Student: The target is small ribosomal subunit protein uS15 from Spiroplasma: MDEKTYESLIKEFRLNDKDTGSTAVQIINLTRRILELTEHVKVQKKDVPAKRTLLKLVATRKTYLKYLKTQSLDKYSYEDLIKALGLKR

The starting nanobody, numbered sequentially along its chain, is: QVQLQESGGGLVEAGGSLRLSCLGSGLTDGLFAMGWFRQAPGKEREFVASIGSRSGSTNYADSVKGRFTISRDNAKNTVYLQMSSLKPEDTAVYYCAGRSFLGWAVWGQGTQVTVSS

Computed backbone of the complex, before any changes:
């Protein structure tokens, strides 16, 4: 995920200009890390610690997605975020 | 798949105005920004303007600031480019594009804008 795409996603889903920690922002941050680490393990196939970290990040994002789905969202829907990130239901 | 359809291109005299339209989905199809690009003959495609699908935040290339305005109508799933004070240098094929997490990934067919001197 390139920097311009990341900035655009954050701007679209943050609660306000000062939001650095909301569930949606954390999901976007996790998704960026997952994509970066996915590319790393494709090149460094014997990096078992990195593969473990990747699985942990995916599980953490799943937990945050479950929490977000239960929230009353005003400016966007849960579906809007998962589609913008290319995620499945 | 999301499809973008431009309209409103044509021939206009220098100093004139033209409004381009782009029919297509936005945030509900995973497109969190919409934009306009243009390509003149023999040149690379260049960025013109963009607008956030939810935020409405706009960006413009320096060459069009003050002359072009991007806007959207979410009820009609349409993005507009209002072009004013047109110059012969603005002559190009104008493309509507949608931004996903993969970058500028969805493109229209383009509409010709020709500015005569």
């Amino acid at each position: 995920m390139d920097e311009k795409t990341y900035e655009s996603l954050i701007k679209e889903f943050r609660l306000n200009d000062k939001d650095t920690g909301s569930t949606a922002v954390q999901i976007i941050n996790l998704t960026r890390r997952i994509l970066e680490l996915t590319e790393h393990v494709k090149v460094q196939k014997k990096d078992v610690p990195a593969k473990r970290t990747l699985l942990k990040l995916v599980a953490t994002r799943k937990t945050y997605l479950k929490y977000l789905k239960t929230q009353s969202l005003d400016k966007y829907s849960y579906e809007d975020l998962i589609k913008a990130l290319g995620l499945k239901r | 798949q999301v499809q973008l359809q431009e309209s409103g291109g044509g021939l206009v005299e220098a100093g004139g105005s033209l409004r381009l339209s782009c029919l297509g989905s936005g945030l509900t199809d995973g497109l969190f920004a919409m934009g306009w690009f243009r390509q003149a003959p023999g040149k690379e495609r260049e960025f013109v303007a963009s607008i956030g699908s939810r935020s409405g935040s706009t960006n413009y290339a320096d060459s069009v600031k003050g002359r072009f305005t991007i806007s959207r109508d979410n009820a009609k799933n349409t993005v507009y480019l209002q072009m004013s004070s047109l110059k012969p240098e603005d002559t190009a094929v104008y493309y509507c594009a949608g931004r996903s997490f993969l970058g500028w990934a969805v493109w229209g067919q383009g509409t010709q804008v020709t500015v005569s001197s």

Tutor: Nothing here is measured; the structures and all effects on binding are computational predictions.

Student: The first trial is G30A, in CDR1, where Gly30 grazes target Lys83 and Ala84. What happens?

Tutor: The modelled interaction gets much weaker, with no reliable pose, so Gly30 stays. Even a methyl may crowd this spot, or the loop may need glycine's backbone freedom.

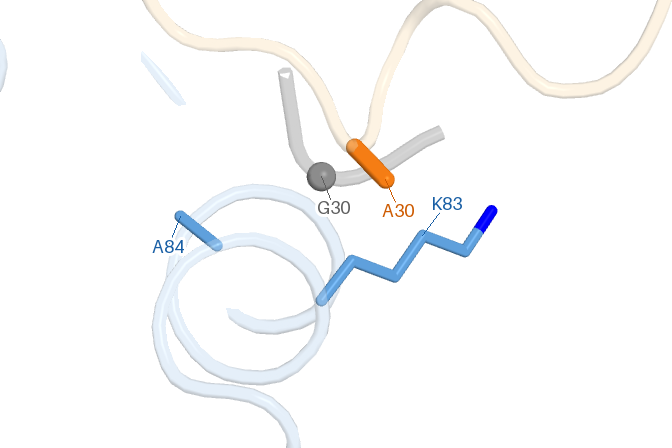
G30A beside target Lys83 and Ala84, with the old side chain gray, the new one orange and target residues blue. The close-ups each come from a single predicted structure, whose polar contacts are dashed; the text counts only contacts that most of the models share.

Student: What about S55G in CDR2? Ser55 hydrogen-bonds to target Glu12 through both backbone and side chain.

Tutor: It is predicted to diminish binding, and the pose becomes uncertain. Losing the hydroxyl probably loosens the hold on Glu12. Ser55 is kept.

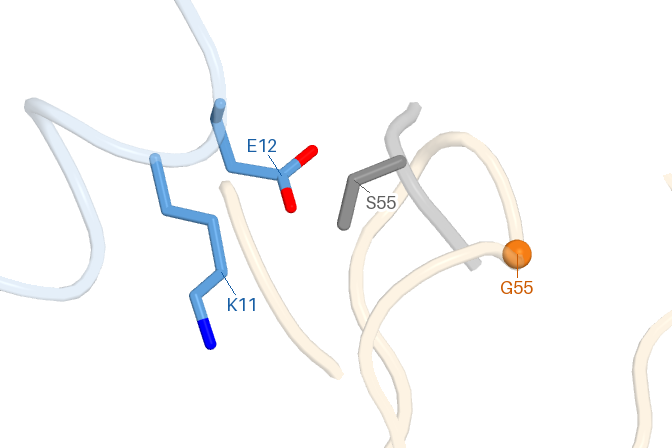
S55G with target Lys11 and Glu12.

Student: And F32G, S53D and R99K together? Phe32 lies against target Ser8, Leu9 and Glu12, and Ser53's backbone bonds to that glutamate. Arg99, in CDR3, forms a salt bridge with target Asp2, hydrogen-bonds to Thr5 and touches Lys4.

Tutor: This is expected to be a far weaker binder, without a dependable pose, and is dropped. Removing the ring or placing an acid near Glu12 could hurt, but the edits cannot be separated.

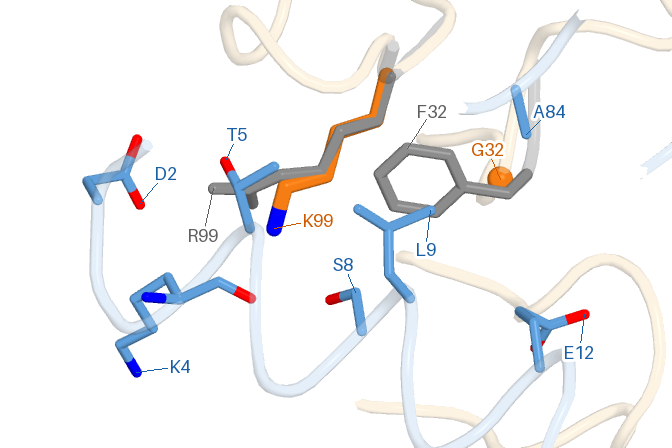
F32G and R99K with target Asp2, Thr5, Ser8, Leu9 and Glu12.

Student: How does S55T fare, at the serine bonded to target Glu12?

Tutor: The modelled interaction gets stronger, making this the running best. Thr55 keeps the hydrogen bonds and also nestles against Glu12, probably thanks to its added methyl. Elsewhere, binder Phe101 reaches target Leu35, while Arg99 meets target Ser8 and gives up its bonds to Asp2 and Thr5.

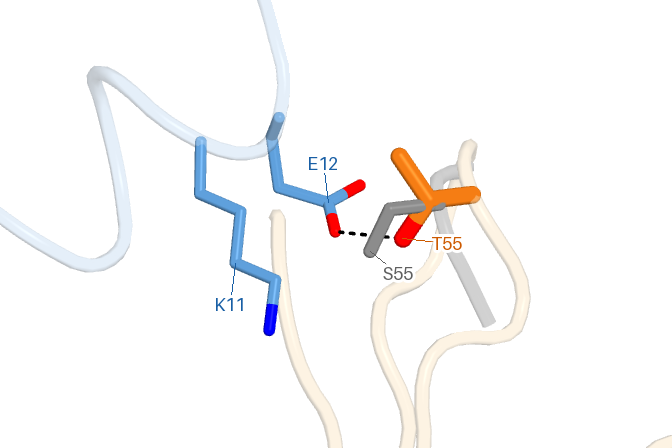
S55T with target Lys11 and Glu12.

Student: What does G103Y do? Gly103, in CDR3, only skims target Asp2 and Thr5.

Tutor: It is predicted to diminish binding sharply, and no convincing pose emerges. There may be no room for a ring here. The running best stands.

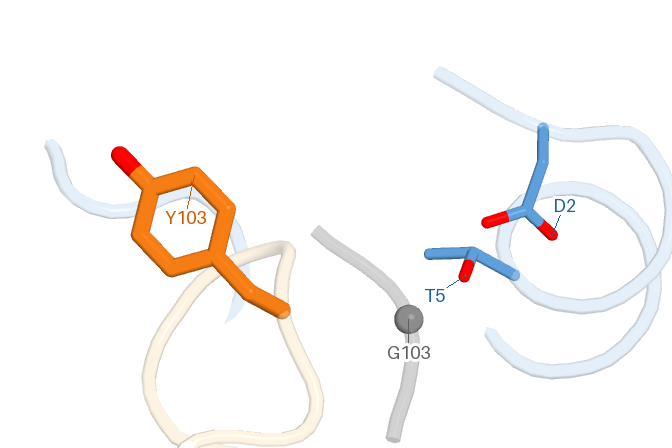
G103Y with target Asp2 and Thr5.

Student: And G52N, where CDR2's Gly52 lightly touches target Glu12?

Tutor: Expect a much weaker binder, with no settled placement, so Gly52 remains. A side chain might distort the loop holding Glu12, though the faint original contact explains little.

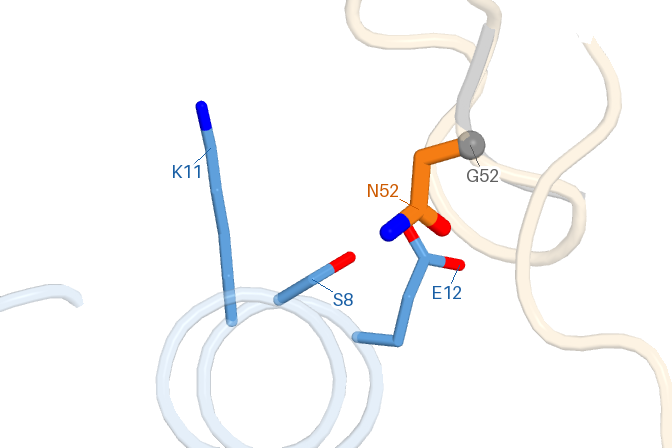
G52N with target Ser8, Lys11 and Glu12.

Student: Next is F101V in CDR3. Phe101 rests against target Leu35, Ala84, Leu85 and Gly86.

Tutor: This is predicted to boost binding and becomes the running best. Val101 contacts target Met1, Leu35 and Leu85. Binder Gly30 gains a backbone-to-backbone hydrogen bond with target Lys83, Arg54 reaches target Asp80, and Arg99 bonds to target Ser8, although Phe32 leaves target Glu12. A smaller hydrophobic side chain may let the loops settle better.

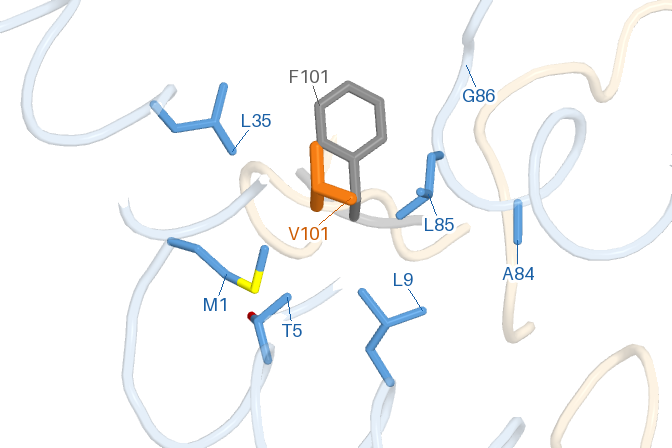
F101V with target Met1, Leu35, Ala84, Leu85 and Gly86.

Student: What about G103K? Gly103 still just brushes target Asp2 and Thr5.

Tutor: The modelled interaction gets far weaker and the pose is unreliable, so the edit is discarded. Lysine might seem to suit Asp2, but as with tyrosine, bulk or lost flexibility probably matters more.

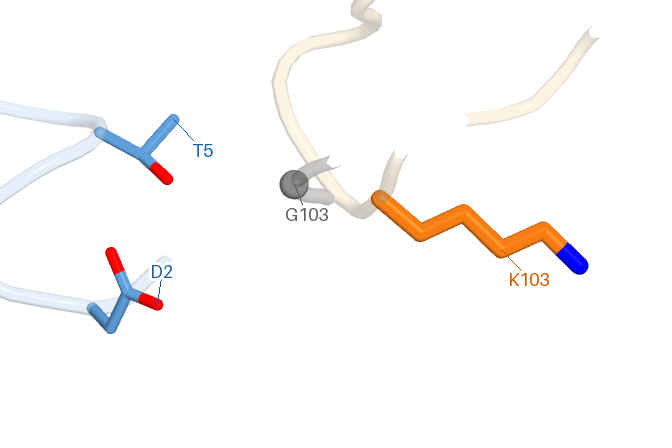
G103K with target Asp2 and Thr5.

Student: Now take D29Y, S53L and S100T, one in each CDR. The old residues have only marginal contact with target Lys83, Glu12 and Thr5, respectively.

Tutor: The combination is expected to be a stronger binder, and all three edits enter the running best. Tyr29 lies along target Lys83, Gly86 and Leu87 and hydrogen-bonds to Leu87's backbone, while Leu53 and Thr100 remain peripheral. Tyrosine's broad ring and polar tip offer a plausible explanation, but this trial does not isolate it.

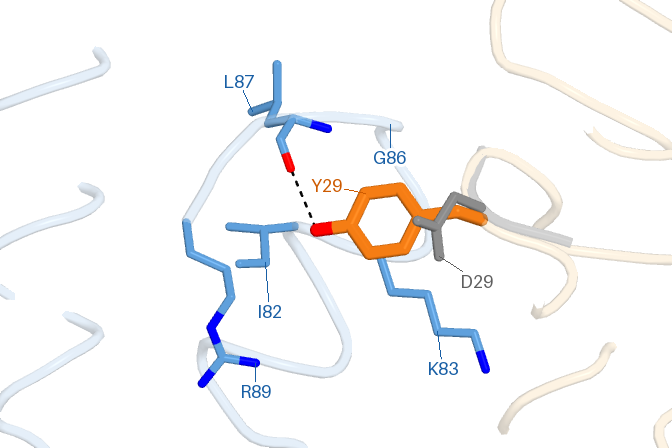
D29Y with target Lys83, Gly86 and Leu87.

Student: How about F32R with R54K? Phe32 now covers target Thr5, Ser8, Leu9 and Ala84. Arg54 hydrogen-bonds with target Glu12 and the backbone of Lys75, and leans on Glu12, Phe13, Tyr76 and Asp80.

Tutor: They are predicted to diminish binding greatly, leaving no trustworthy pose, and neither is kept. Burying a charge beside Leu9 could be costly, though the lysine may contribute too.

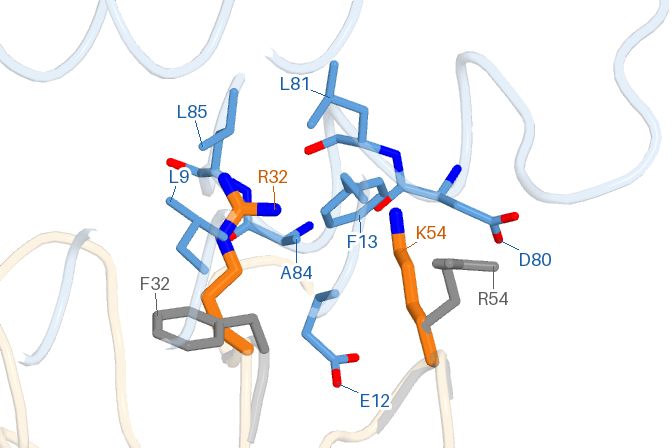
F32R and R54K with target Leu9, Glu12, Phe13, Asp80 and Ala84.

Student: What does V101F do at this stage, with Val101 against target Met1, Leu35 and Leu85?

Tutor: The modelled interaction gets weaker, so valine stays. Phe101 touches the same residues, and binder Arg54 gains a salt bridge to target Asp80. However, binder Tyr29, Phe32 and Leu102 lose their packing with target Leu87, Ala84 and Leu35, respectively. The ring seems to nudge its neighbors away.

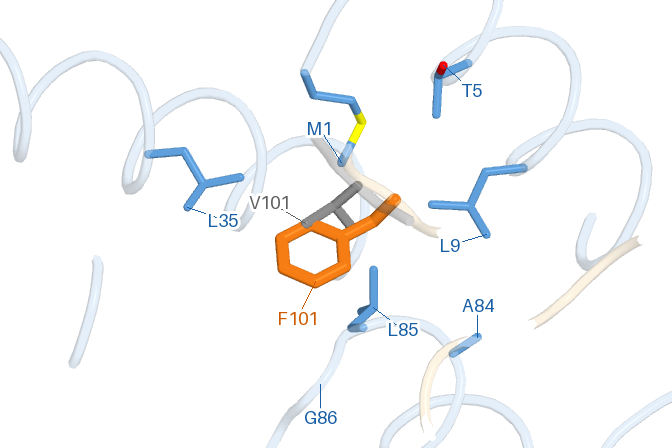
V101F with target Met1, Leu35 and Leu85.

Student: And R54L with R99E? Arg54 spans target Glu12, Phe13, Tyr76 and Asp80, with hydrogen bonds to Glu12 and Lys75. Arg99 hydrogen-bonds to target Ser8.

Tutor: The pair is predicted to boost binding and gives a new running best. Leu54 retains the packing and its own backbone bond to Glu12, while Glu99 merely grazes target Lys4, Thr5 and Ser8. Leucine may suit the aromatic patch, and glutamate the positive charge of Lys4. Neither can be credited alone, but those arginine hydrogen bonds appear dispensable.

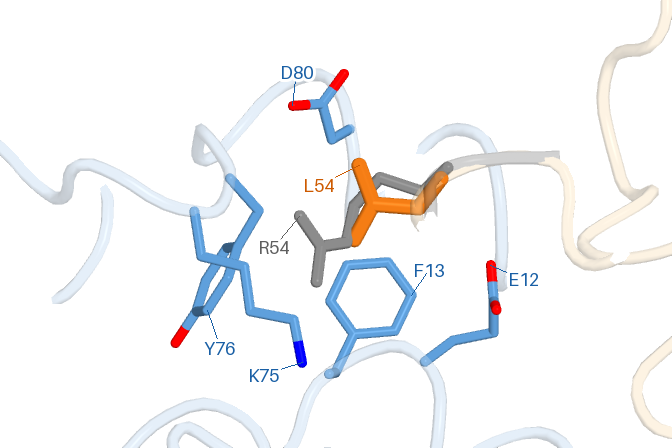
R54L with target Glu12, Phe13, Lys75, Tyr76 and Asp80.

Student: What of F32L, S57D and T100W? Phe32 sits on target Thr5, Ser8, Leu9 and Ala84. Ser57 skims target Lys11 and Glu12, and Thr100 skims Thr5.

Tutor: A far weaker binder is expected, with no clear pose, so none is adopted. Leucine may underfill the site, aspartate may repel Glu12, or tryptophan may crowd Thr5.

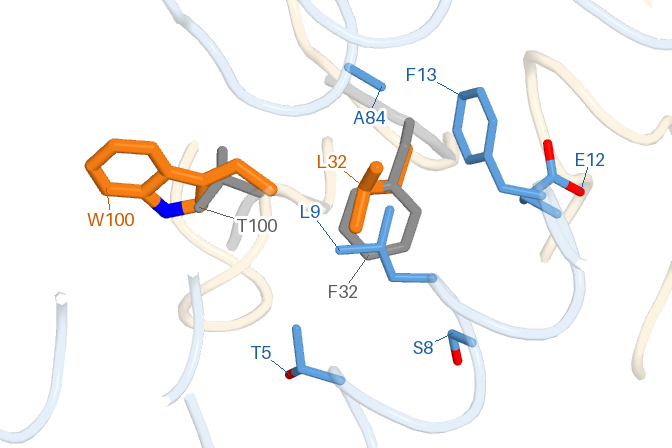
F32L and T100W with target Thr5, Ser8, Leu9 and Ala84.

Student: How do Y29D and V101F do together? Tyr29 holds target Lys83, Gly86 and Leu87, and Val101 meets target Met1, Leu35 and Leu85.

Tutor: The modelled interaction gets weaker, and the running best is unchanged. Asp29 makes no lasting contact, Phe101 shifts from Met1 toward target Ala84 and Gly86, and binder Gly30 loses its backbone bond to Lys83. Phenylalanine was already unfavorable alone, so the cost of removing tyrosine is unclear.

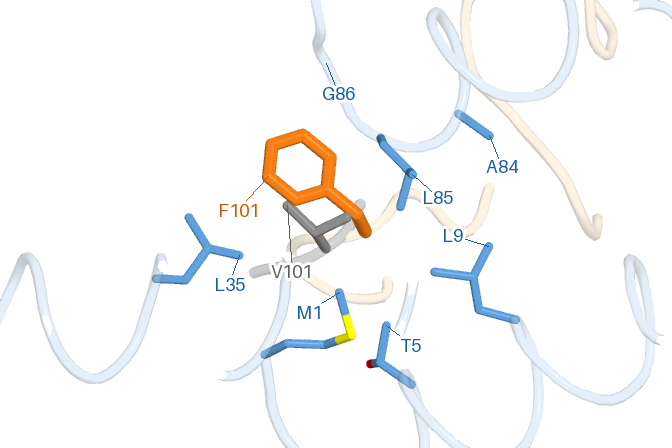
V101F with target Met1, Leu35, Ala84, Leu85 and Gly86.

Student: Suppose Y29D and V101F, at those same contacts, come with G30R. Gly30's backbone hydrogen-bonds to that of target Lys83.

Tutor: That is predicted to diminish binding severely, with no credible pose, and is set aside. The other two edits alone kept a pose, which implicates Arg30. Like alanine, it probably disrupts a close backbone approach.

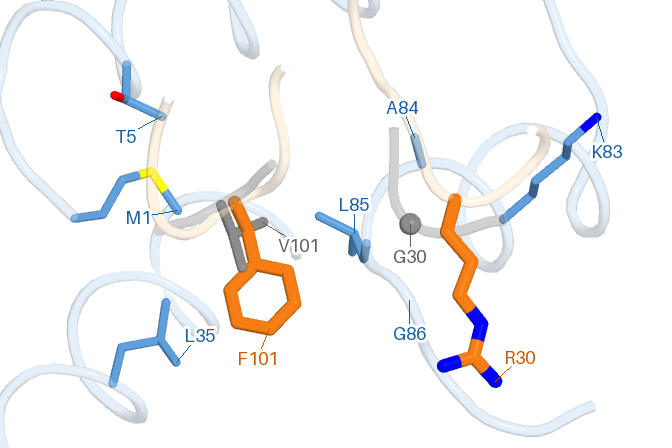
G30R and V101F with target Leu35, Lys83, Ala84 and Leu85.

Student: And G30H with G103S? Gly30 makes that bond to target Lys83, and Gly103 brushes target Thr5.

Tutor: The modelled interaction gets much weaker, the pose is unresolved, and both glycines stay. Either edit could be responsible, since each position has also fared badly with other side chains.

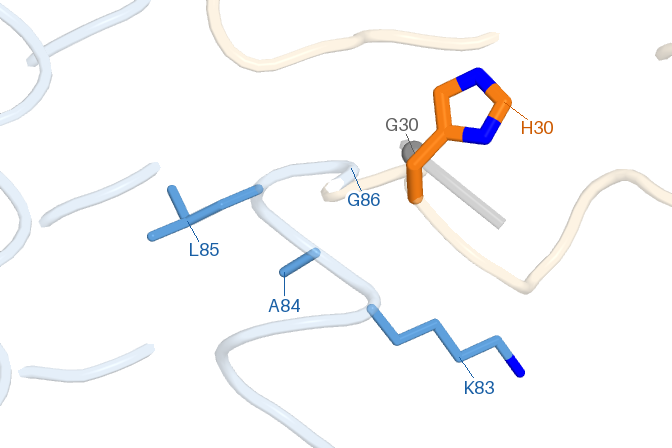
G30H with target Lys83, Ala84, Leu85 and Gly86.

Student: Which design is best overall?

Tutor: The one carrying D29Y, S53L, R54L, S55T, R99E, S100T and F101V. It has a confidently modelled interface and is expected to be a far stronger binder than the start: QVQLQESGGGLVEAGGSLRLSCLGSGLTYGLFAMGWFRQAPGKEREFVASIGLLTGSTNYADSVKGRFTISRDNAKNTVYLQMSSLKPEDTAVYYCAGETVLGWAVWGQGTQVTVSS

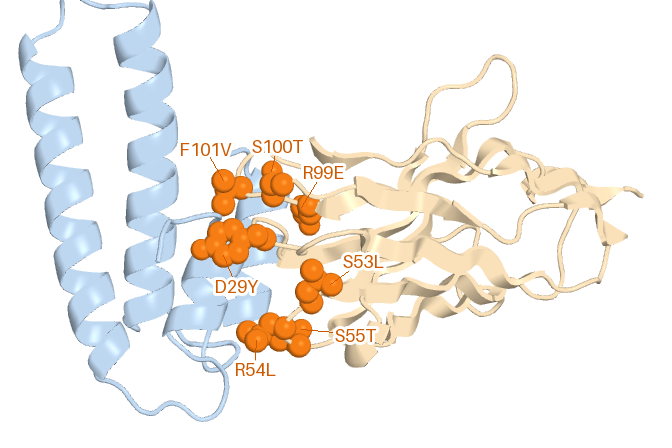
The final complex, with the target pale blue, the binder pale orange and side chains that differ from the start as orange spheres.

Student: So what does this target want from a binder?

Tutor: The predictions favor hydrophobic packing anchored by hydrogen bonds, many involving the backbone. Target Glu12 is held by the backbones of binder residues 53 to 55 and a hydroxyl at 55, preferably threonine. Binder Leu54 covers target Phe13 and Tyr76. Around target Leu35 and Leu85, compact Val101 is favored over phenylalanine, with Leu102 alongside.

In CDR1, Thr28 and Gly30 hydrogen-bond to target Lys83, Tyr29 extends to target Leu87, and Phe32 covers target Leu9 and Ala84. The evidence for those two aromatics, and for Leu54, comes only from combined edits.

The predictions argue against replacing binder Gly30, Gly52 or Gly103, however slight their contacts look, and against stripping the hydroxyl from 55 or enlarging 101 to a ring. They favor a close fit over preserving salt bridges.